A nanobody against a histidine kinase domain

The site posed a mixed chemical problem: a binder had to meet acidic side chains, exposed leucines and the polar backbone of a strand, all side by side. The target was a Pseudoalteromonas protein containing a signal transduction histidine kinase internal region domain. Every structure and every shift in binding described here was computed, not measured.

The target sequence was: MFEKNAEAPLNPHFLFNSMNAIRYMIFENQDLASDLLGKLAELIRYQLNDGVTNTSFSDDLTQLEHLLDLEALRLEERFTLTKNLSKLVSPHPLPCSVLLPLVEYVFIKKDIYSVSHNNLVISTKEAGSALVFTLNLTQSPKIKSGDLPLDNLIEQLGMGNICSATQTCDANTYTMELTFNNEY

The starting nanobody was: QVQLVESGGGLVQPGGSLRLSCAASGFTVSDYPMGWFRQDPGKEREFVAALDTKDGIGAYADSVKGRFTISRDNAKNTLYLQMNNPKPEDTAVYYCARSGKYLNVNNILMYAYWGQGTQVTVSS

Structure prediction before any mutation:
């Protein structure tokens, strides 16, 4: 069963911790604090004002980037984020948010807050008419093994005929690849 | 203490190649995310390429993908930018930078240490 997740209002734990991290950042780097506060506001608007329905891959990816920038702030040296994102020809309409909830699920199940280091690489590419999103999560000292129920989660989101997933989990690296049909 | 010194800039013809170097002291280049940024006069500094601490992982701006390659040589404690097939729009002052914390490798605001820059001019 899909656990209680981000379909509810934003996780208060995430919200309070993000706000506290930004507050400390004001004293060290005001420009970065201002930038991240704006990103938090955008993410809240997306989650609360039905931005998660009738959205686009581009908008959903942007909101995922906001979440990731905030997690990188909260975890500091324990979280390294690298983005290899392609400029898309079109926004690629989506009936609902899919990147954001799936990545949040991965973070919960791989328990990113309890490991000494997370290295996250996200990338996009267009392969013919398909759009591909890839997430590589490397953890030290080790990653929880095992596949995640991605097909079930995608079906719960109503996206089973739009998005498909593959995954691998090696010694220290979890890889999730989402492929989107160009038709929607 | 932490110092970054760029070199290798100059005049290059379109379709040629040029390699920029960033000699680092006060830290080990493989321990921190590092990047290359560039700036035209009167414009904001923009991201060009960055290298993660994990070997072989680099990020590139769309405008340079397939043409520029970021790399490092740990024995020489040096970061490189290989610029193949440069275009006139690549003309800029190029800066080497090191992150302050392990944050977003692509975000200029997360870089704490900067070199003085080296001019690259691509003739028309």
């Amino acid at each position: 069963m899909f656990e209680k997740n981000a379909e509810a209002p934003l996780n208060p734990h995430f919200l309070f911790n993000s706000m506290n991290a930004i507050r400390y950042m004001i004293f060290e780097n005001q420009d970065l604090a201002s930038d991240l506060l704006g990103k938090l506001a955008e993410l809240i608007r997306y989650q609360l004002n039905d931005g998660v329905t009738n959205t686009s891959f581009s908008d959903d990816l942007t909101q995922l980037e906001h979440l990731l920038d905030l997690e990188a702030l909260r975890l500091e040296e324990r979280f390294t984020l690298t983005k290899n994102l392609s400029k898309l020809v079109s926004p690629h309409p989506l009936p609902c948010s899919v990147l954001l909830p799936l990545v949040e699920y991965v973070f919960i199940k791989k328990d990113i807050y309890s490991v000494s280091h997370n290295n996250l690489v996200i990338s996009t590419k267009e392969a013919g008419s398909a759009l591909v999103f890839t997430l590589n999560l490397t953890q030290s000292p080790k990653i929880k093994s095992g596949d995640l129920p991605l097909d079930n989660l995608i079906e719960q989101l109503g996206m089973g005929n739009i998005c498909s997933a593959t995954q691998t989990c090696d010694a220290n690296t979890y890889t999730m690849e989402l492929t989107f049909n160009n038709e929607y | 203490q932490v110092q970054l010194v760029e070199s290798g800039g100059g005049l290059v013809q379109p379709g040629g190649s040029l390699r920029l170097s960033c000699a680092a002291s006060g830290f080990t280049v493989s321990d921190y995310p590092m990047g290359w940024f560039r700036q035209d006069p009167g414009k904001e500094r923009e991201f060009v390429a960055a290298l993660d601490t994990k070997d072989g992982i680099g990020a590139y701006a769309d405008s340079v993908k397939g043409r520029f390659t970021i790399s490092r040589d740990n024995a020489k404690n040096t970061l490189y930018l290989q610029m193949n097939n440069p275009k006139p729009e690549d003309t800029a002052v190029y800066y080497c930078a090191r992150s302050g914390k392990y944050l977003n490798v692509n975000n200029i605001l997360m870089y704490a240490y900067w070199g003085q820059g080296t001019q690259v001019t691509v003739s028309s």

Residues are numbered sequentially along each chain, not by an antibody scheme. The nanobody engaged the target mainly through its CDR2 and CDR3 loops. Each round changed the best design so far, the parent, and was compared with it.

Round 1. Judged against the parent, the Thr53His/Lys54Ile variant's predicted hold was firmer. In CDR2, Thr53 had lacked a steady contact, whereas histidine rested on target Thr80. Isoleucine traded the lysine's hydrogen bond to target Thr138 for packing against target His117 and Asn119. Added surface contact may have outweighed the lost bonds, though neither change was tested alone. Both were kept.

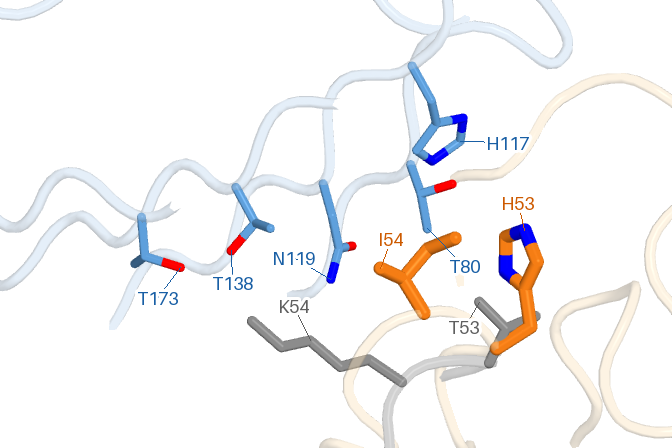
Thr53His/Lys54Ile near target Thr80, His117, Asn119 and Thr138, with old side chains gray, new ones orange and target residues blue. In every panel, a dashed line is a polar contact in that particular model; the text follows the consensus of the predictions, so the two can differ.

Round 2. With Asp55Thr, the nanobody was predicted to rank above the parent, and the change was carried forward. This CDR2 aspartate had hydrogen-bonded to target Asn119 and Thr138, while threonine only grazed Asn119. However, binder Asp52 regained a hydrogen bond to target Thr82 and packed against it, suggesting a better-seated loop.

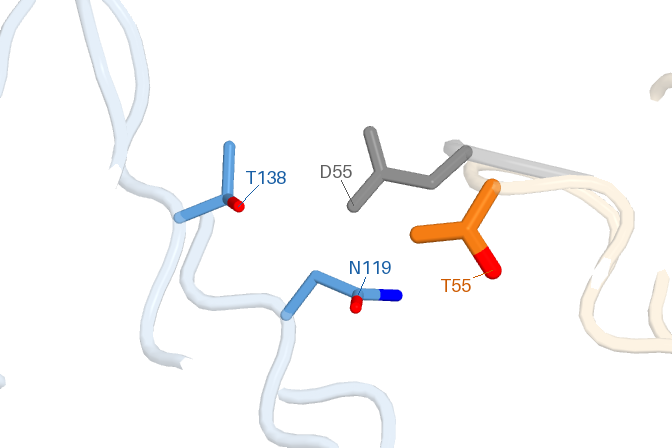
Asp55Thr beside target Asn119 and Thr138.

Round 3. Carrying Asp52Leu/Lys101Glu, the nanobody was modelled to bind far worse, and the parent stayed. No reliable pose emerged. In the parent, Asp52 hydrogen-bonded to target Thr82 and Asn119, and Lys101 in CDR3 formed salt bridges with target Glu28 and Glu76. Leucine's side chain cannot hydrogen-bond, and glutamate would face like charges, so either could have been responsible.

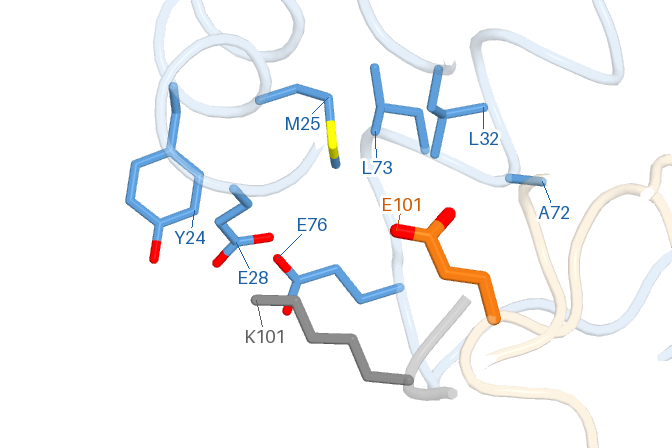
Lys101Glu laid onto the parent's pose, near target Glu28 and Glu76.

Round 4. Asp52Tyr/Ala59Gly was predicted to impair binding severely and was dropped. The variant could not be placed with confidence. Tyrosine may have been too bulky for the aspartate's polar niche, while glycine may have loosened CDR2 where alanine had brushed target Thr82, Lys83 and Asn84.

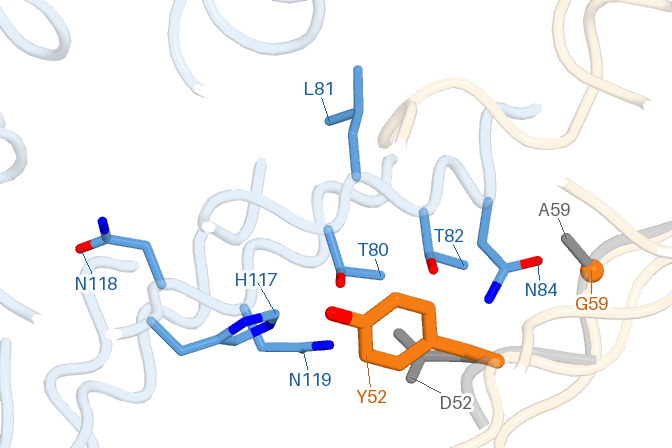
Asp52Tyr/Ala59Gly laid onto the parent's pose, near target Thr82, Asn84 and Asn119.

Round 5. Next came Leu103Tyr/Asn106Gln, and modelled binding rose sharply. Both CDR3 positions kept their partners: residue 103 lay against target Glu77 and Thr80 and paired backbones with Leu81, while residue 106 held target Lys83. Binder Tyr102 gained contact with target Leu32. The loop perhaps fitted more snugly, but such similar contacts hardly explained so large a gain. This became the parent.

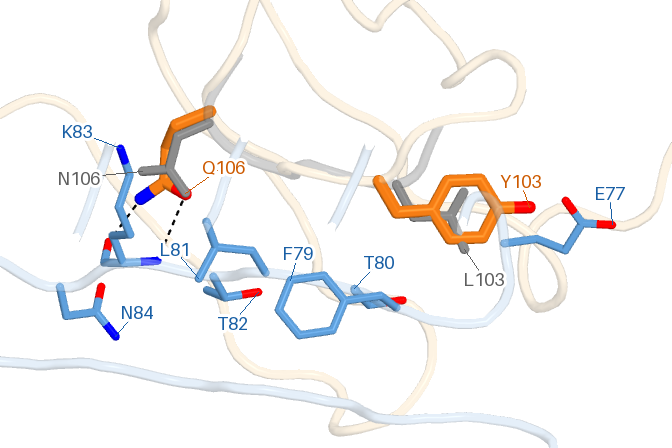
Leu103Tyr/Asn106Gln along target Glu77, Thr80, Leu81 and Lys83.

Round 6. The bottom line on Asp52Asn/Asn107His was essentially unchanged predicted binding, so the parent remained. Asparagine preserved the hydrogen bonds to target Thr82 and Asn119, suggesting that shape and polarity mattered more there than charge. In CDR3, histidine exchanged a bond to target Asp69 for bonds to target Asp35 and Lys39.

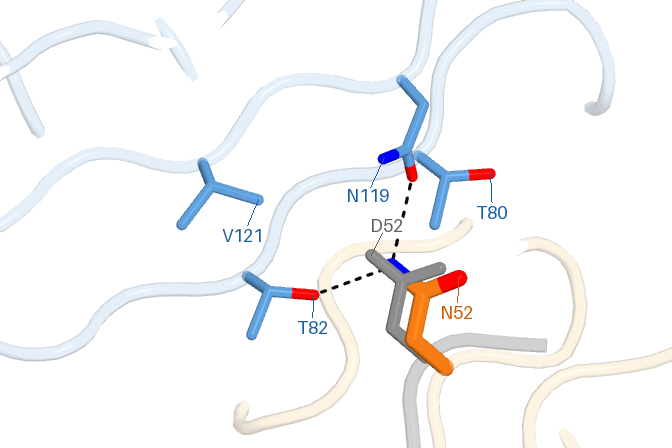
Asp52Asn beside target Thr82 and Asn119.

Round 7. Against the parent, the Ile54Tyr/Leu109Lys variant's computed hold was far looser, and it was set aside. Leu109 in CDR3 had nestled against target Asp31, Leu32 and Asp35, its backbone bonded to Asn29. Lysine merely skimmed Asn29, despite the acids nearby. Tyrosine kept target His117 but traded Asn119 for Ser140, and the whole pose shifted. Losing the leucine's nonpolar fit was one plausible cause.

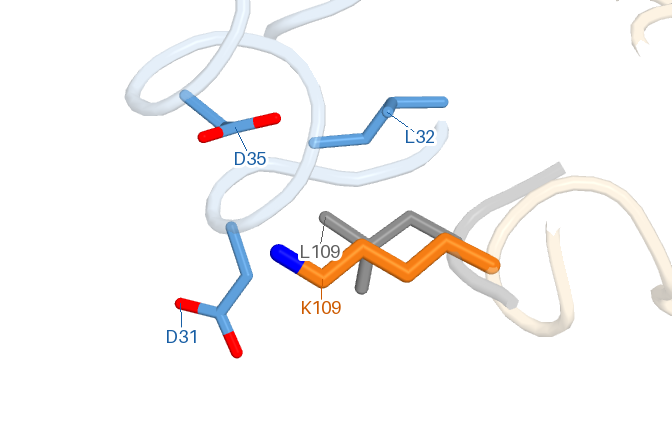
Leu109Lys near target Asp31, Leu32 and Asp35.

Round 8. With Asn104Ser/Gln106Asn, the nanobody ranked above the parent in predicted binding and replaced it. In CDR3, serine kept the hydrogen bond to target Asp69 and the contact with Leu81, while position 106, asparagine once more, still held target Lys83. The shorter side chains may have allowed closer seating, since binder Asp52 again pressed on target Thr82 and the backbone of binder Gly58 bonded to target Asn84.

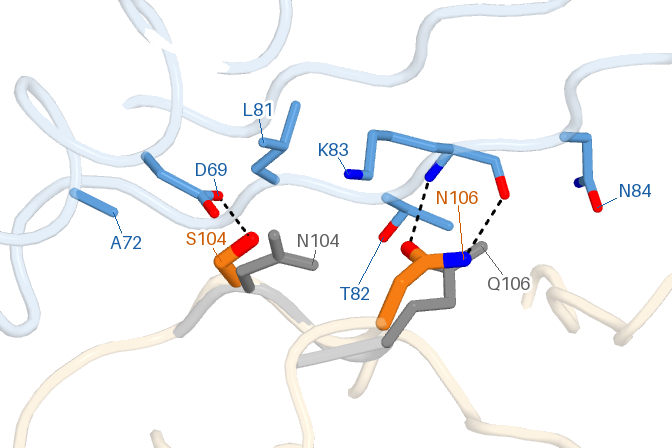
Asn104Ser/Gln106Asn near target Asp69, Leu81 and Lys83.

Round 9. Carrying Ala59Tyr/Ser104Arg, the nanobody was expected to bind far worse, and neither change survived. There was no trustworthy pose to inspect. Two small residues facing the target strand had become large, so crowding seemed likely, even though arginine could in principle pair with target Asp69.

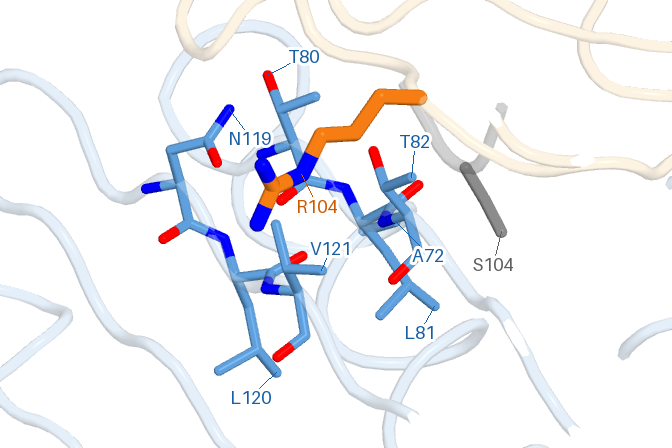
Ser104Arg laid onto the parent's pose, near target Ala72, Leu81 and Thr82.

Round 10. Met110Tyr impaired predicted binding and was not kept. Like methionine, this CDR3 tyrosine touched target Leu32, and it added a hydrogen bond to the backbone of target Asp69. Yet binder Gly58, Tyr102 and Val105 lost contacts with target Asn84, Leu32 and Leu81, respectively. The rigid ring apparently won its bond at the expense of the wider fit.

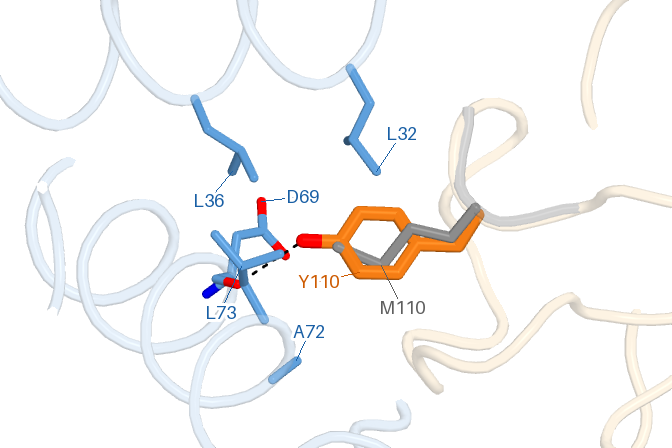
Met110Tyr among target Leu32, Leu36, Asp69 and Leu73.

Round 11. Next came Ile54Ser/Asn106Trp, and modelled binding dropped steeply, leaving the parent in place. The bound arrangement was uncertain. Serine may have given up the isoleucine's packing against target Asn119, and tryptophan may not have fitted where asparagine bonded to the backbone of target Lys83.

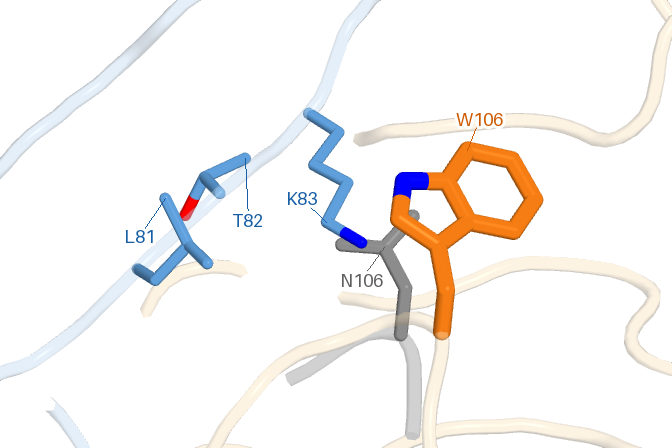
Asn106Trp beside target Leu81, Thr82 and Lys83.

Round 12. The verdict on Asn107Ser/Leu109Asn was much poorer predicted binding, and the pair was discarded. Neither new residue held a steady contact, so the bond to target Asp69 and the packing around target Leu32 both vanished. CDR2 contacts also rearranged, suggesting that releasing this end of CDR3 disturbed the rest of the interface.

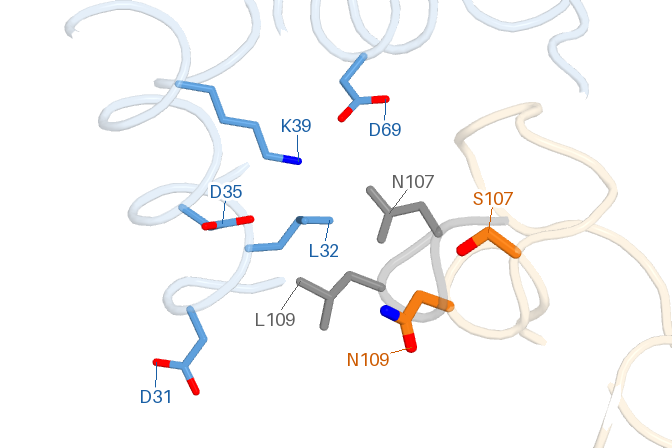
Asn107Ser/Leu109Asn near target Leu32, Asp35 and Asp69.

Round 13. Compared with the parent, the Asp52Lys/Asn107Gln variant's predicted grip was far weaker, and the parent stood. No dependable pose was found. Both side chains had lengthened, perhaps overshooting their hydrogen-bond partners: target Thr82 and Asn119 for position 52, and target Asp69 for position 107.

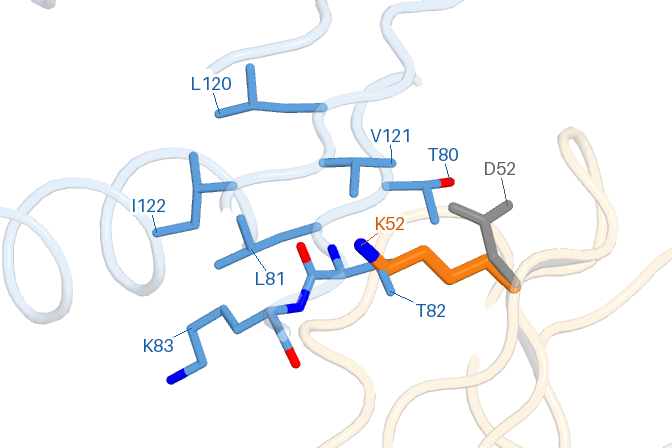
Asp52Lys laid onto the parent's pose, near target Thr80, Thr82 and Val121.

Round 14. With Leu109Ile, the nanobody was predicted to rank below the parent, which was retained. Isoleucine still lay against target Asp31, Leu32 and Asp35, but its backbone no longer bonded to Asn29. Binder Gly58 and Lys65 also lost hydrogen bonds. Branching closer to the backbone may have nudged the loop out of position.

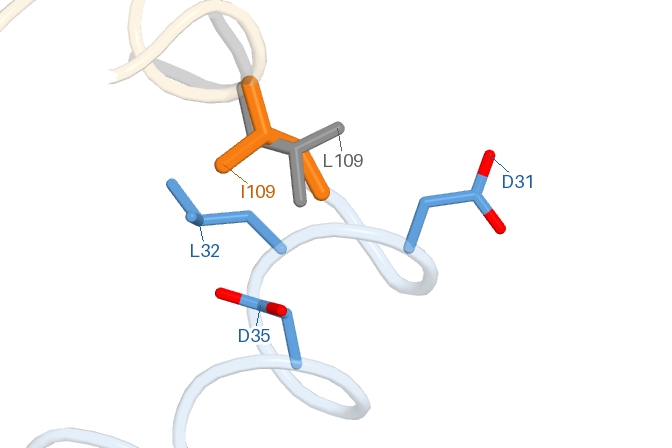
Leu109Ile beside target Asp31, Leu32 and Asp35.

Round 15. Carrying Asp52Gln/Ala59Leu, the nanobody was computed to bind far worse, and the changes were rejected. Glutamine kept the bond to target Asn119 but lost Thr82. Leucine packed against target Thr82 and Asn84, which alanine had scarcely reached, while binder Gly58, Lys65 and Val105 lost contacts. The added bulk may have wedged the nanobody away from the strand.

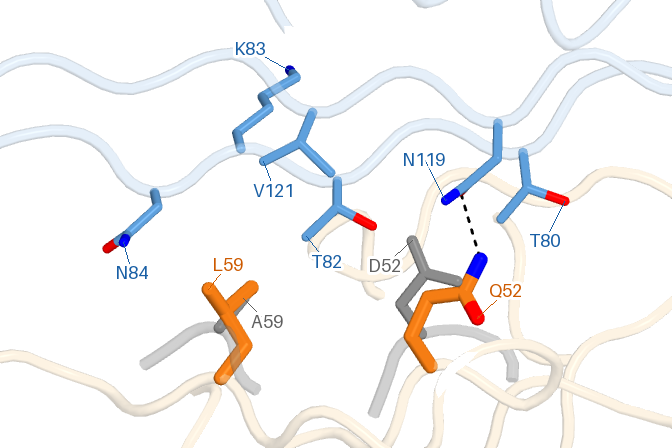
Asp52Gln/Ala59Leu near target Thr82, Asn84 and Asn119.

The best design overall came from round 8 and ranked far above the start in predicted binding, with a confidently modelled interface. It carried Thr53His/Lys54Ile/Asp55Thr/Leu103Tyr/Asn104Ser.

Its sequence was: QVQLVESGGGLVQPGGSLRLSCAASGFTVSDYPMGWFRQDPGKEREFVAALDHITGIGAYADSVKGRFTISRDNAKNTLYLQMNNPKPEDTAVYYCARSGKYYSVNNILMYAYWGQGTQVTVSS

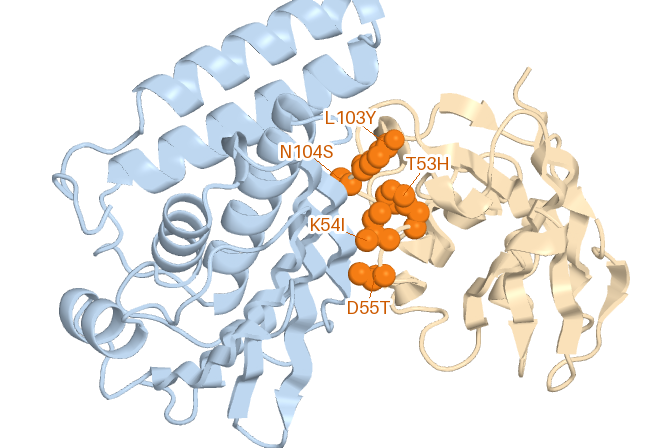
The whole final complex, with the target pale blue, the binder pale orange and side chains that differ from the start as orange spheres.

So what did this target want? The predictions favored a CDR3 whose backbone paired with target Leu81 through Tyr103 and Val105, with short polar side chains at 104 and 106 and a hydrogen-bonding one at 107. They favored leucine at 109 and flexible methionine at 110 against target Leu32, and the best design kept positive Lys101 between target Glu28 and Glu76. In CDR2, they favored aspartate or asparagine at 52 for target Thr82 and Asn119, histidine and isoleucine for packing at 53 and 54, threonine over aspartate at 55, and alanine at 59.

They argued against isoleucine at 109 and tyrosine at 110, each tested alone. Less certainly, because these changes came in pairs, they argued against longer or nonpolar residues at 52, bulk at 59, 104 or 106, an acid at 101, and polar residues at 109.